The starting design is a 120-residue nanobody that has yet to find a convincing position on its target, a plasmid stabilization protein from the DPANN group (possibly a single domain of it). Every structure and binding outcome here is computed, and nothing has been measured.

Target sequence: MYNIHWEEKALHELEKLDSKVSSRIFKKVESLKEGLHLSDIKRLKNSDYFRLRVGDYRIIFSFEDNTITVWKVGHRNHIYDRI

Starting nanobody: QVQLVETGGGLVQAGGSLRLSCAASGNISGIDQMGWFRQAPGKQRELVAAIYPGGLTGYADSVKGRFTISRDNTKGSVYLQMNSLKPEDTAVYYCAAVVYYDDDSNTIYWGRGTQVTVSS

Backbone model:
């Protein structure tokens, strides 16, 4: 089972979203503790970052030392603009 | 195209071990994540274990602590070490590989499966 750490910016981005969307994303990220998302997780090219897909939203995370760190939450149209 | 071939299935007594192997061939450079599914008679196919290029893994609750997924990226191979086997683990086990395309779409390729039978 993995530990989940939310970077402060990512948590702030999550809290700005509509409460239904925010809740769906939080629940899906918590499920990463189990790691079973064969087609929802993709490693980003030439990086140590992954994205988790939740509807139109993407969650950028990394994995090291049994810890998943969430770095960004955003709409698929904008999430890659600042990477 | 990707072709997947599973080996290592068979009959084993409860408490025993088996190691499943899956060899990928064809255009394997595009394979991202790999995993193992299983399907018992009369049940839906379920994801058993998944592994990602960065070493992230996941397991179904029913197999945690007993099964270990591993991968050889250079050979395009994925493995499932199954320990402390139970009759409930009896199923056809399928290897799967996910390929992503430039438009963010994906295809899941499936092997033909290998039978695992655990006798009590």
């Amino acid at each position: 089972m993995y530990n989940i750490h939310w970077e402060e910016k990512a948590l702030h981005e999550l809290e700005k979203l509509d409460s239904k969307v925010s809740s769906r994303i939080f629940k899906k990220v918590e499920s990463l503790k189990e790691g079973l998302h064969l087609s929802d997780i993709k490693r980003l090219k030439n990086s140590d970052y992954f994205r988790l897909r939740v509807g139109d939203y993407r969650i950028i995370f990394s994995f090291e030392d049994n810890t998943i760190t969430v770095w960004k939450v955003g709409h698929r149209n904008h999430i890659y603009d600042r990477i | 195209q990707v072709q997947l071939v599973e080996t290592g299935g068979g009959l084993v007594q409860a408490g025993g071990s088996l190691r499943l192997s899956c060899a990928a061939s064809g255009n394997i450079s595009g394979i991202d994540q790999m995993g193992w599914f299983r399907q018992a008679p009369g049940k839906q196919r379920e994801l058993v274990a998944a592994i990602y290029p960065g070493g992230l893994t996941g397991y179904a609750d029913s197999v945690k602590g007993r099964f270990t997924i591993s991968r050889d990226n250079t050979k395009g191979s994925v493995y499932l070490q199954m320990n402390s086997l139970k009759p409930e683990d009896t199923a056809v086990y399928y290897c799967a590989a996910v390929v992503y395309y430039d438009d963010d779409s994906n295809t899941i390729y499936w092997g033909r499966g290998t039978q695992v039978t655990v006798s009590s």

Residues are numbered sequentially along each chain, without an antibody numbering scheme. All mutations are in the nanobody, and each design is built on and compared with the best so far, called the reference.

Is p.Gln33Asn a gain-of-affinity mutation?

Prediction: Yes, modelled affinity improves greatly. The nanobody now settles into a defined pose, with Asn33 in CDR1 hydrogen bonding to the backbone of target Leu38 and Ile41. Asparagine is one carbon shorter than glutamine, which probably puts its amide at a better distance from that backbone. This design becomes the reference.

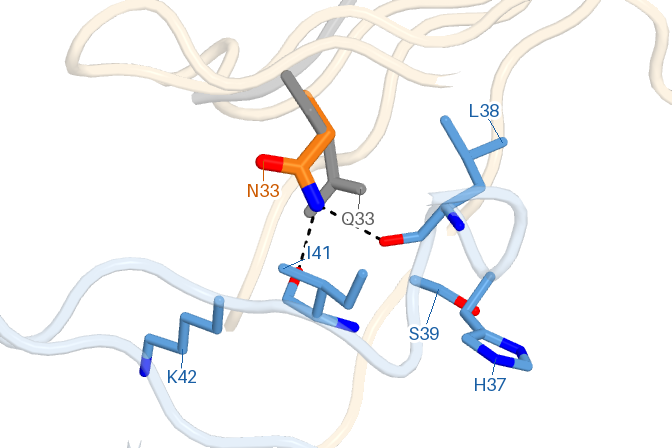
Close-up of p.Gln33Asn, with the old side chain gray, the new one orange, and target His37, Leu38, Ser39, Ile41 and Lys42 blue. Each close-up shows one of several predicted models, with close polar atoms joined by dashes; a bond that most other predictions lack is treated as absent in the text.

Would the nanobody bind better or worse after p.Asn33Leu + p.Gly35Met + p.Asn106Glu?

Prediction: Far worse, and the pose becomes uncertain again. Leucine's side chain cannot make the hydrogen bonds of Asn33, methionine adds bulk to CDR1 beside target Leu38, and glutamate replaces a CDR3 residue that hydrogen bonds to target Arg53. Any of the three could be responsible.

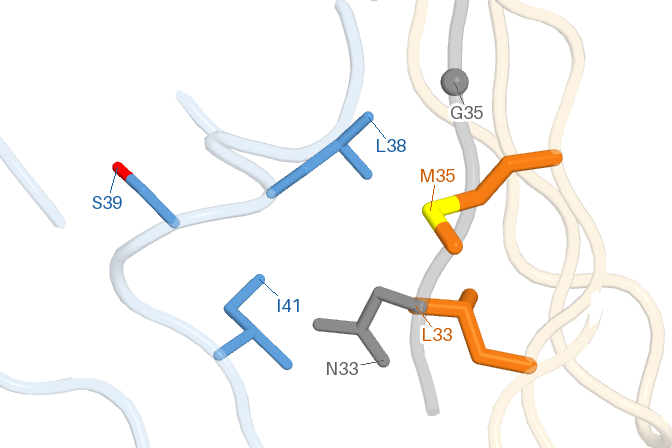
The p.Asn33Leu + p.Gly35Met mutations beside target Leu38, Ser39 and Ile41.

Is p.Tyr59Glu a favourable change for binding?

Prediction: Neutral, so the reference stays. This CDR2 position makes a backbone-to-backbone hydrogen bond with target Glu34 in both designs, which may explain why such a different side chain is tolerated.

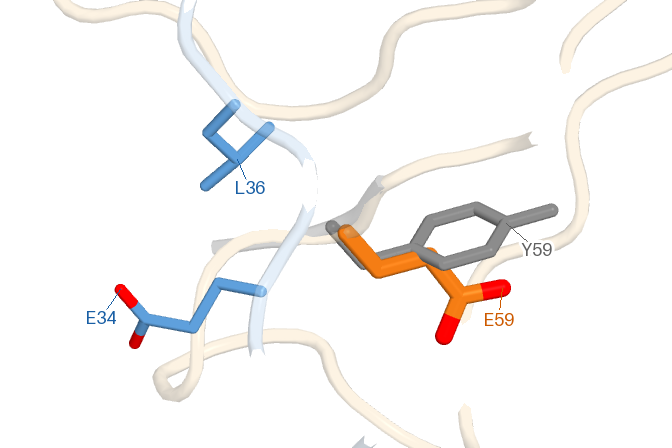
The p.Tyr59Glu mutation with target Glu34 and Leu36.

Where does p.Leu56Val + p.Gly58His + p.Tyr100Glu belong: stronger binder, weaker binder or no change?

Prediction: A much weaker binder. In CDR2, Leu56 rests against target Tyr2, Phe50, Phe61 and Phe63, while the smaller valine reaches only Phe50 and Phe63. His58 adds contacts, including a hydrogen bond to target Tyr2, but nanobody Tyr52 loses its bonds to the backbone of target Gly35 and Leu38. In CDR3, Glu100 trades hydrogen bonds to the backbone of target Ser39 and Ile41 for a salt bridge with target Arg51. These effects cannot be separated here.

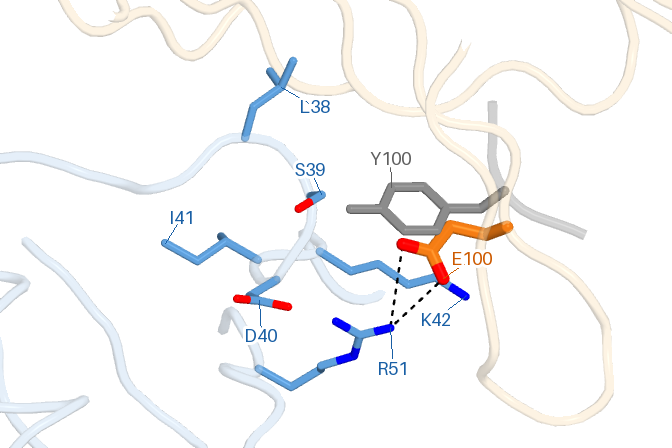
The p.Tyr100Glu mutation with target Leu38 through Lys42 and Arg51.

Does p.Gly54Leu increase affinity?

Prediction: Yes, computed affinity improves. Gly54 in CDR2 only grazes target Arg43 and Phe63, whereas leucine lies against target Arg43, Asp48 and Phe50. It probably helps by covering an aromatic ring and the nonpolar parts of two charged residues. Leu54 joins Asn33 in the reference.

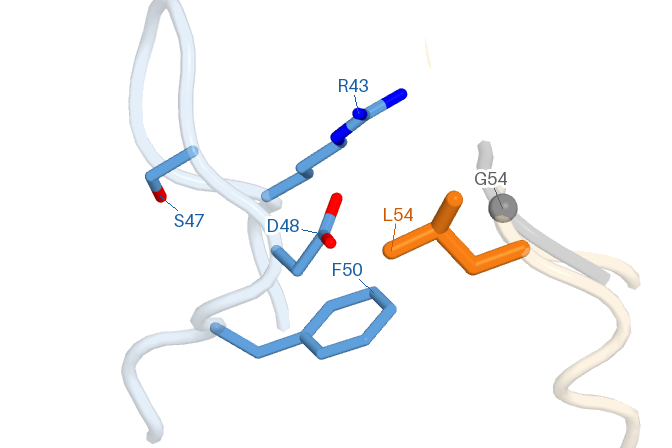
The p.Gly54Leu mutation among target Arg43, Ser47, Asp48 and Phe50.

Does the nanobody bind better or worse with p.Tyr52Arg + p.Leu54Ile + p.Asp104Arg?

Prediction: Far worse, with no reliable docking position left. In the reference, CDR2 Tyr52 nestles against a target loop and hydrogen bonds to its backbone at Gly35, His37 and Leu38. CDR3 Asp104 forms salt bridges with target Lys42, Arg51 and Arg58, so an arginine there would face positive charges. Both arginines are plausible culprits, though the reshaped side chain at 54 may also contribute.

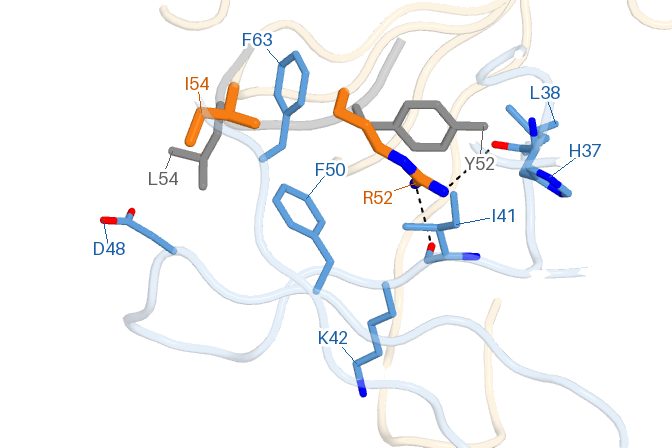
The p.Tyr52Arg + p.Leu54Ile mutations with target His37, Leu38, Ile41, Lys42, Asp48, Phe50 and Phe63.

Does p.Asn106Tyr favour binding to the target?

Prediction: No, it is unfavourable. Tyrosine touches and hydrogen bonds to target Ser39, but gives up the bond to target Arg53. Nearby, nanobody Asp104 loses its salt bridges to target Lys42 and Arg51, while its neighbour Asp103 pairs with target Arg51 and Arg58. The new arrangement apparently does not repay those losses.

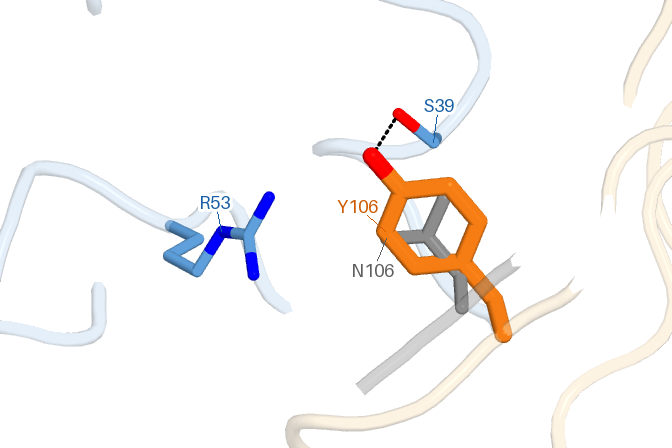
The p.Asn106Tyr mutation beside target Ser39 and Arg53.

Stronger, weaker or unchanged: which describes binding after p.Leu56Phe + p.Tyr100Phe + p.Ile108Arg?

Prediction: Stronger. Phe56 keeps target Tyr2, Phe61 and Phe63 as neighbours and exchanges Phe50 for Ile41 and Ile68, a hydrophobic setting that should suit a ring. Phe100 loses the tyrosine's hydrogen bonds but lies along target Ser39, Ile41 and Lys42. Arg108 in CDR3 hydrogen bonds to target Ser39, which isoleucine hardly reaches.

Elsewhere, nanobody Asn106 lets go of target Arg53, and nanobody Asp104 of target Lys42. This design alone cannot apportion the credit, and all three mutations enter the reference.

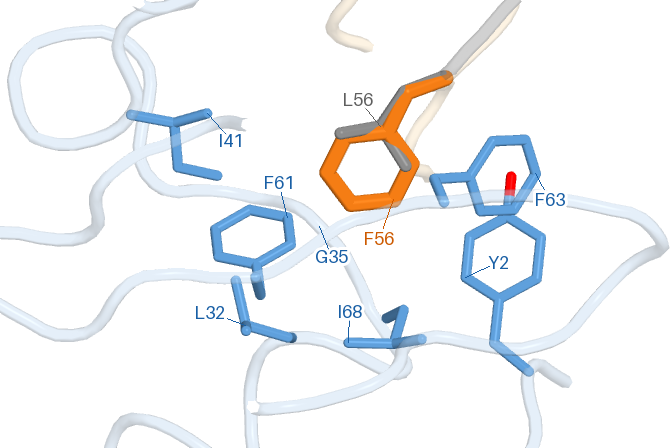
The p.Leu56Phe mutation among target Tyr2, Leu32, Gly35, Ile41, Phe61, Phe63 and Ile68.

Is the reversal p.Phe100Tyr a gain-of-affinity mutation?

Prediction: No, it reduces modelled affinity. The hydroxyl restores hydrogen bonds to the backbone of target Ser39 and Ile41, but packing against both is lost, as is that of nanobody Tyr52 against target His37. This single change shows that phenylalanine is preferred in this background, perhaps because close packing is worth more than bonds that require stripping water from a hydroxyl.

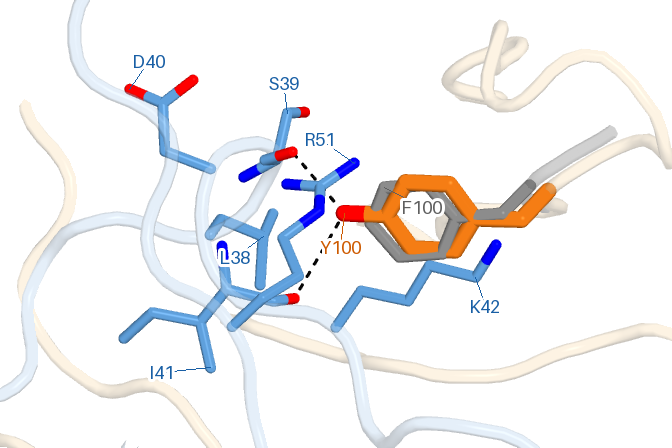
The p.Phe100Tyr mutation with target Leu38 through Lys42 and Arg51.

Would the current reference bind better or worse after p.Asn106Tyr?

Prediction: Neither, it should be similar, and Asn106 stays. Tyrosine again leans on target Ser39, and target Arg51 again switches from nanobody Asp104 to Asp103. This reference already lacks the bonds to target Arg53 and Lys42 that the mutation broke earlier, so there is probably less to lose.

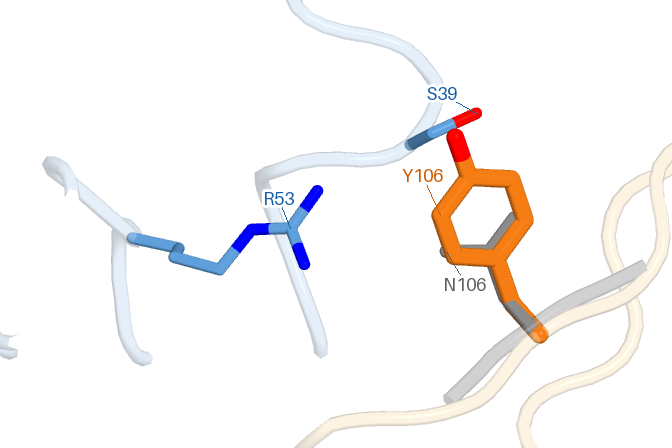
The p.Asn106Tyr mutation near target Ser39 and Arg53.

Would you call p.Gly55Met favourable for binding?

Prediction: Neither favourable nor harmful, and it is not kept. Like glycine, methionine at this CDR2 position only brushes target Phe63. Nanobody Phe56 gains contact with target Phe50, to no evident benefit.

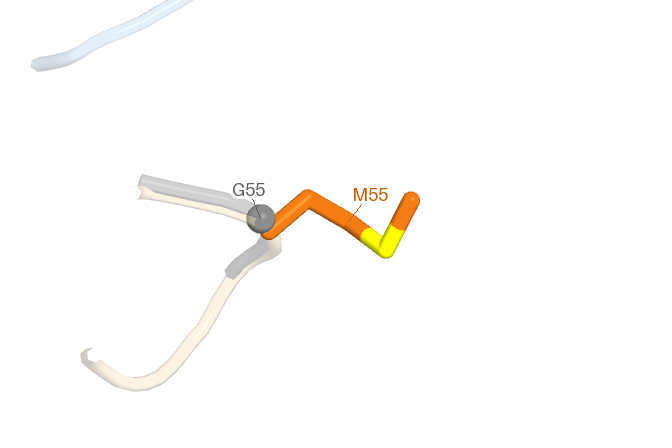
The p.Gly55Met mutation, with no target residue near enough to draw.

Does p.Ala50Trp make a stronger binder, a weaker binder or no difference?

Prediction: A weaker binder. Ala50 in CDR2 sits at the edge of contact with target Gly35, Leu36 and Leu38. Tryptophan presses against Leu38, but nanobody Asn33 and framework Phe37 lose their packing on that same residue. Despite some new contacts nearby, the large ring seems to disturb an existing fit.

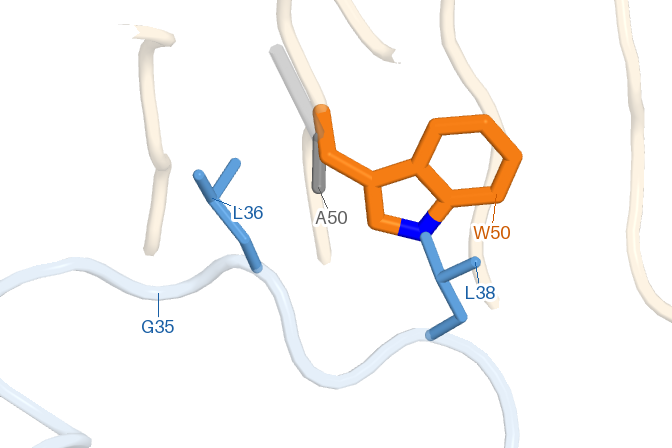
The p.Ala50Trp mutation beside target Gly35, Leu36 and Leu38.

Does affinity rise with p.Ala96Phe + p.Asn106Trp + p.Arg108His?

Prediction: No, it is expected to fall. In CDR3, Phe96 reaches target Leu38 more fully than alanine, while nanobody Asn33 and Val98 stop packing against it. Trp106 engages target Ser39 and Arg53, but His108 loses the arginine's hydrogen bond to Ser39. Crowding around target Leu38 is one possible cause, and the lost bond is another.

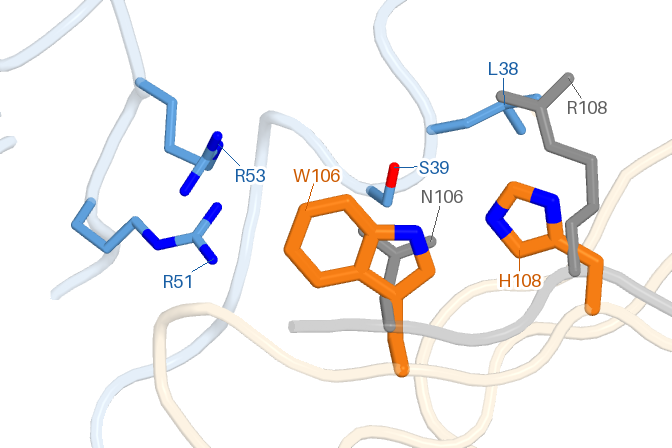
The p.Asn106Trp + p.Arg108His mutations with target Leu38, Ser39, Arg51 and Arg53.

Would the nanobody bind better or worse after p.Gly55Ser?

Prediction: Neither, so glycine stays. Serine keeps the same glancing contact with target Phe63. Since methionine is also neutral, this position probably contributes little to the interface.

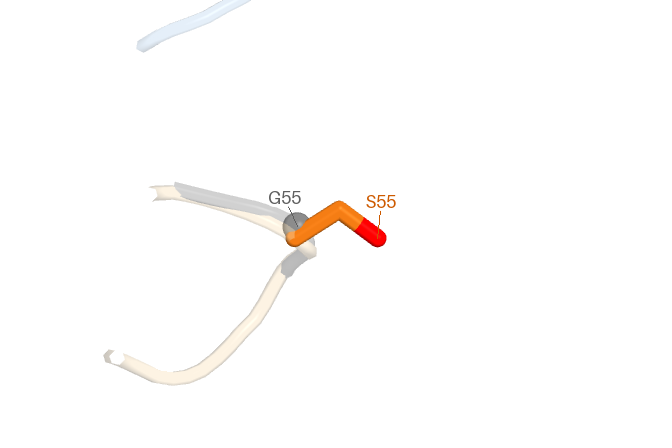
The p.Gly55Ser mutation, with no target residue close enough to appear.

Is p.Phe56Trp a favourable change for binding?

Prediction: No, it is strongly unfavourable. Tryptophan keeps all of phenylalanine's partners and adds target Leu32, while nanobody Tyr52 loses its packing against target His37. The contacts do not explain so large a drop, though the bigger ring may fit the pocket only with strain.

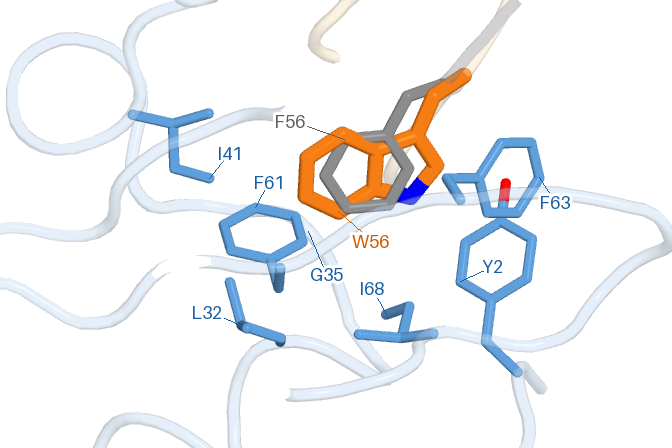
The p.Phe56Trp mutation among target Tyr2, Leu32, Gly35, Ile41, Phe61, Phe63 and Ile68.

Which bin fits p.Gly58Tyr: stronger binder, weaker binder or no change?

Prediction: A much weaker binder. Gly58 skims target Glu34, Gly35 and Leu36. Tyrosine packs against the first two and hydrogen bonds to the Glu34 backbone, but nanobody Tyr52 loses its bonds to target Gly35 and His37. The earlier design containing His58 also loses Tyr52 bonds, suggesting that bulk here pries the target loop away.

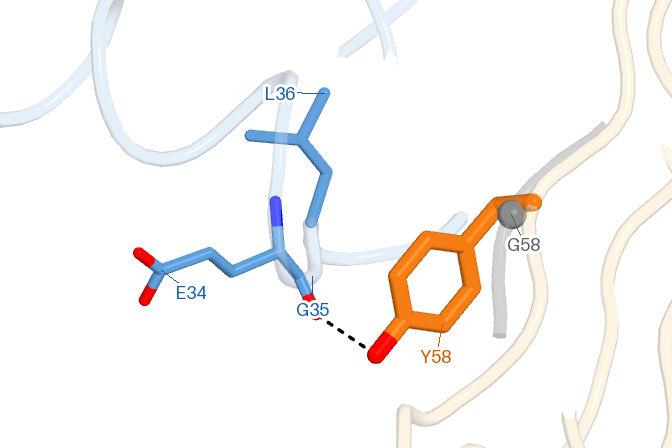
The p.Gly58Tyr mutation beside target Glu34, Gly35 and Leu36.

Is p.Leu54Phe + p.Tyr59Asn + p.Asp102Gln a gain-of-affinity combination?

Prediction: No, it reduces computed affinity. Phe54 has the same partners as leucine, Asn59 keeps the backbone bond to target Glu34, and CDR3 position 102 makes no lasting contact either way. Nanobody Asp104 regains target Lys42, while nanobody Tyr52 loses packing against target His37. These small shifts leave the cause unclear.

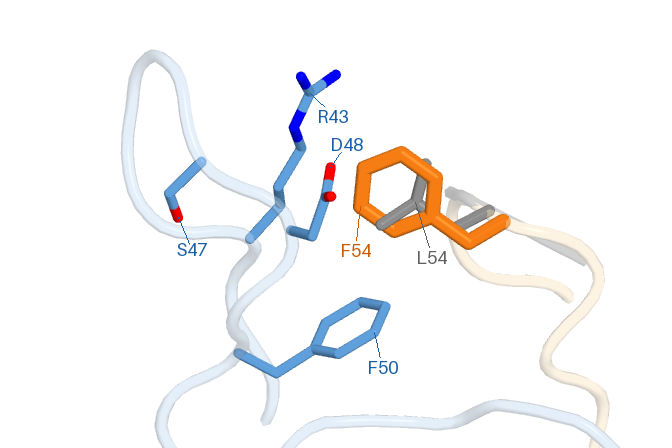
The p.Leu54Phe mutation among target Arg43, Ser47, Asp48 and Phe50.

Would the nanobody bind better or worse after p.Gly35Leu?

Prediction: Far worse. Leucine meets target Leu38, which glycine scarcely touches, but nanobody Asn33 and Tyr52 both lose their packing against it. Glycine's likely contribution is the room it leaves for that target side chain.

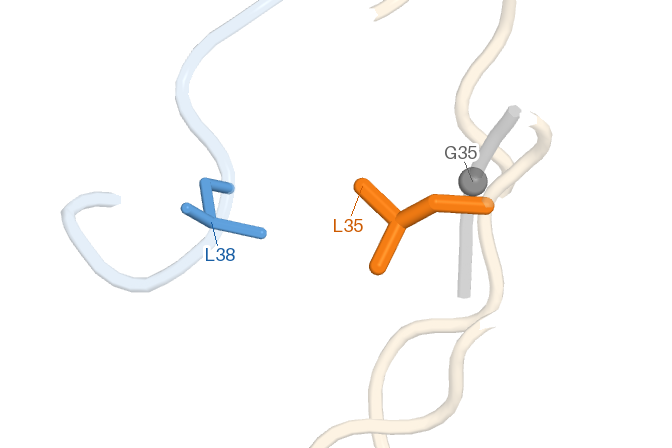
The p.Gly35Leu mutation next to target Leu38.

The best design overall carries p.Gln33Asn + p.Gly54Leu + p.Leu56Phe + p.Tyr100Phe + p.Ile108Arg. It is predicted to bind far better than the starting nanobody, with a confidently modelled interface.

Final sequence: QVQLVETGGGLVQAGGSLRLSCAASGNISGIDNMGWFRQAPGKQRELVAAIYPLGFTGYADSVKGRFTISRDNTKGSVYLQMNSLKPEDTAVYYCAAVVFYDDDSNTRYWGRGTQVTVSS

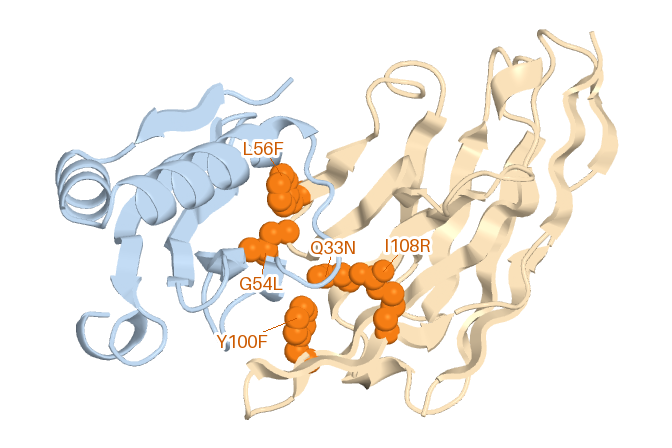
The whole final complex, with the target pale blue, the nanobody pale orange and the side chains that differ from the start as orange spheres.

So what does this target want from a binder? The predictions favour a close fit around its stretch from Gly35 to Ile41. On the nanobody, that means a short amide at 33 and a tyrosine at 52 to hydrogen bond with the target backbone, with Phe37 and Val98 helping to cradle target Leu38.

They also favour hydrophobic side chains of the appropriate size: leucine at 54 against target Phe50, phenylalanine at 56 among target Tyr2, Phe61 and Phe63, and phenylalanine over tyrosine at 100. The best design keeps an acidic Asp104 facing target Arg51 and Arg58, and Arg108 bonded to target Ser39, though neither is tested alone. Nanobody positions 55 and 59 tolerate the single mutations tried.

The main thing to avoid is excess bulk. Large residues at nanobody positions 35, 50 and 58, or tryptophan at 56, all gain contacts of their own yet lower predicted affinity, so the models favour keeping Gly35, Ala50 and Gly58 and stopping at phenylalanine for position 56.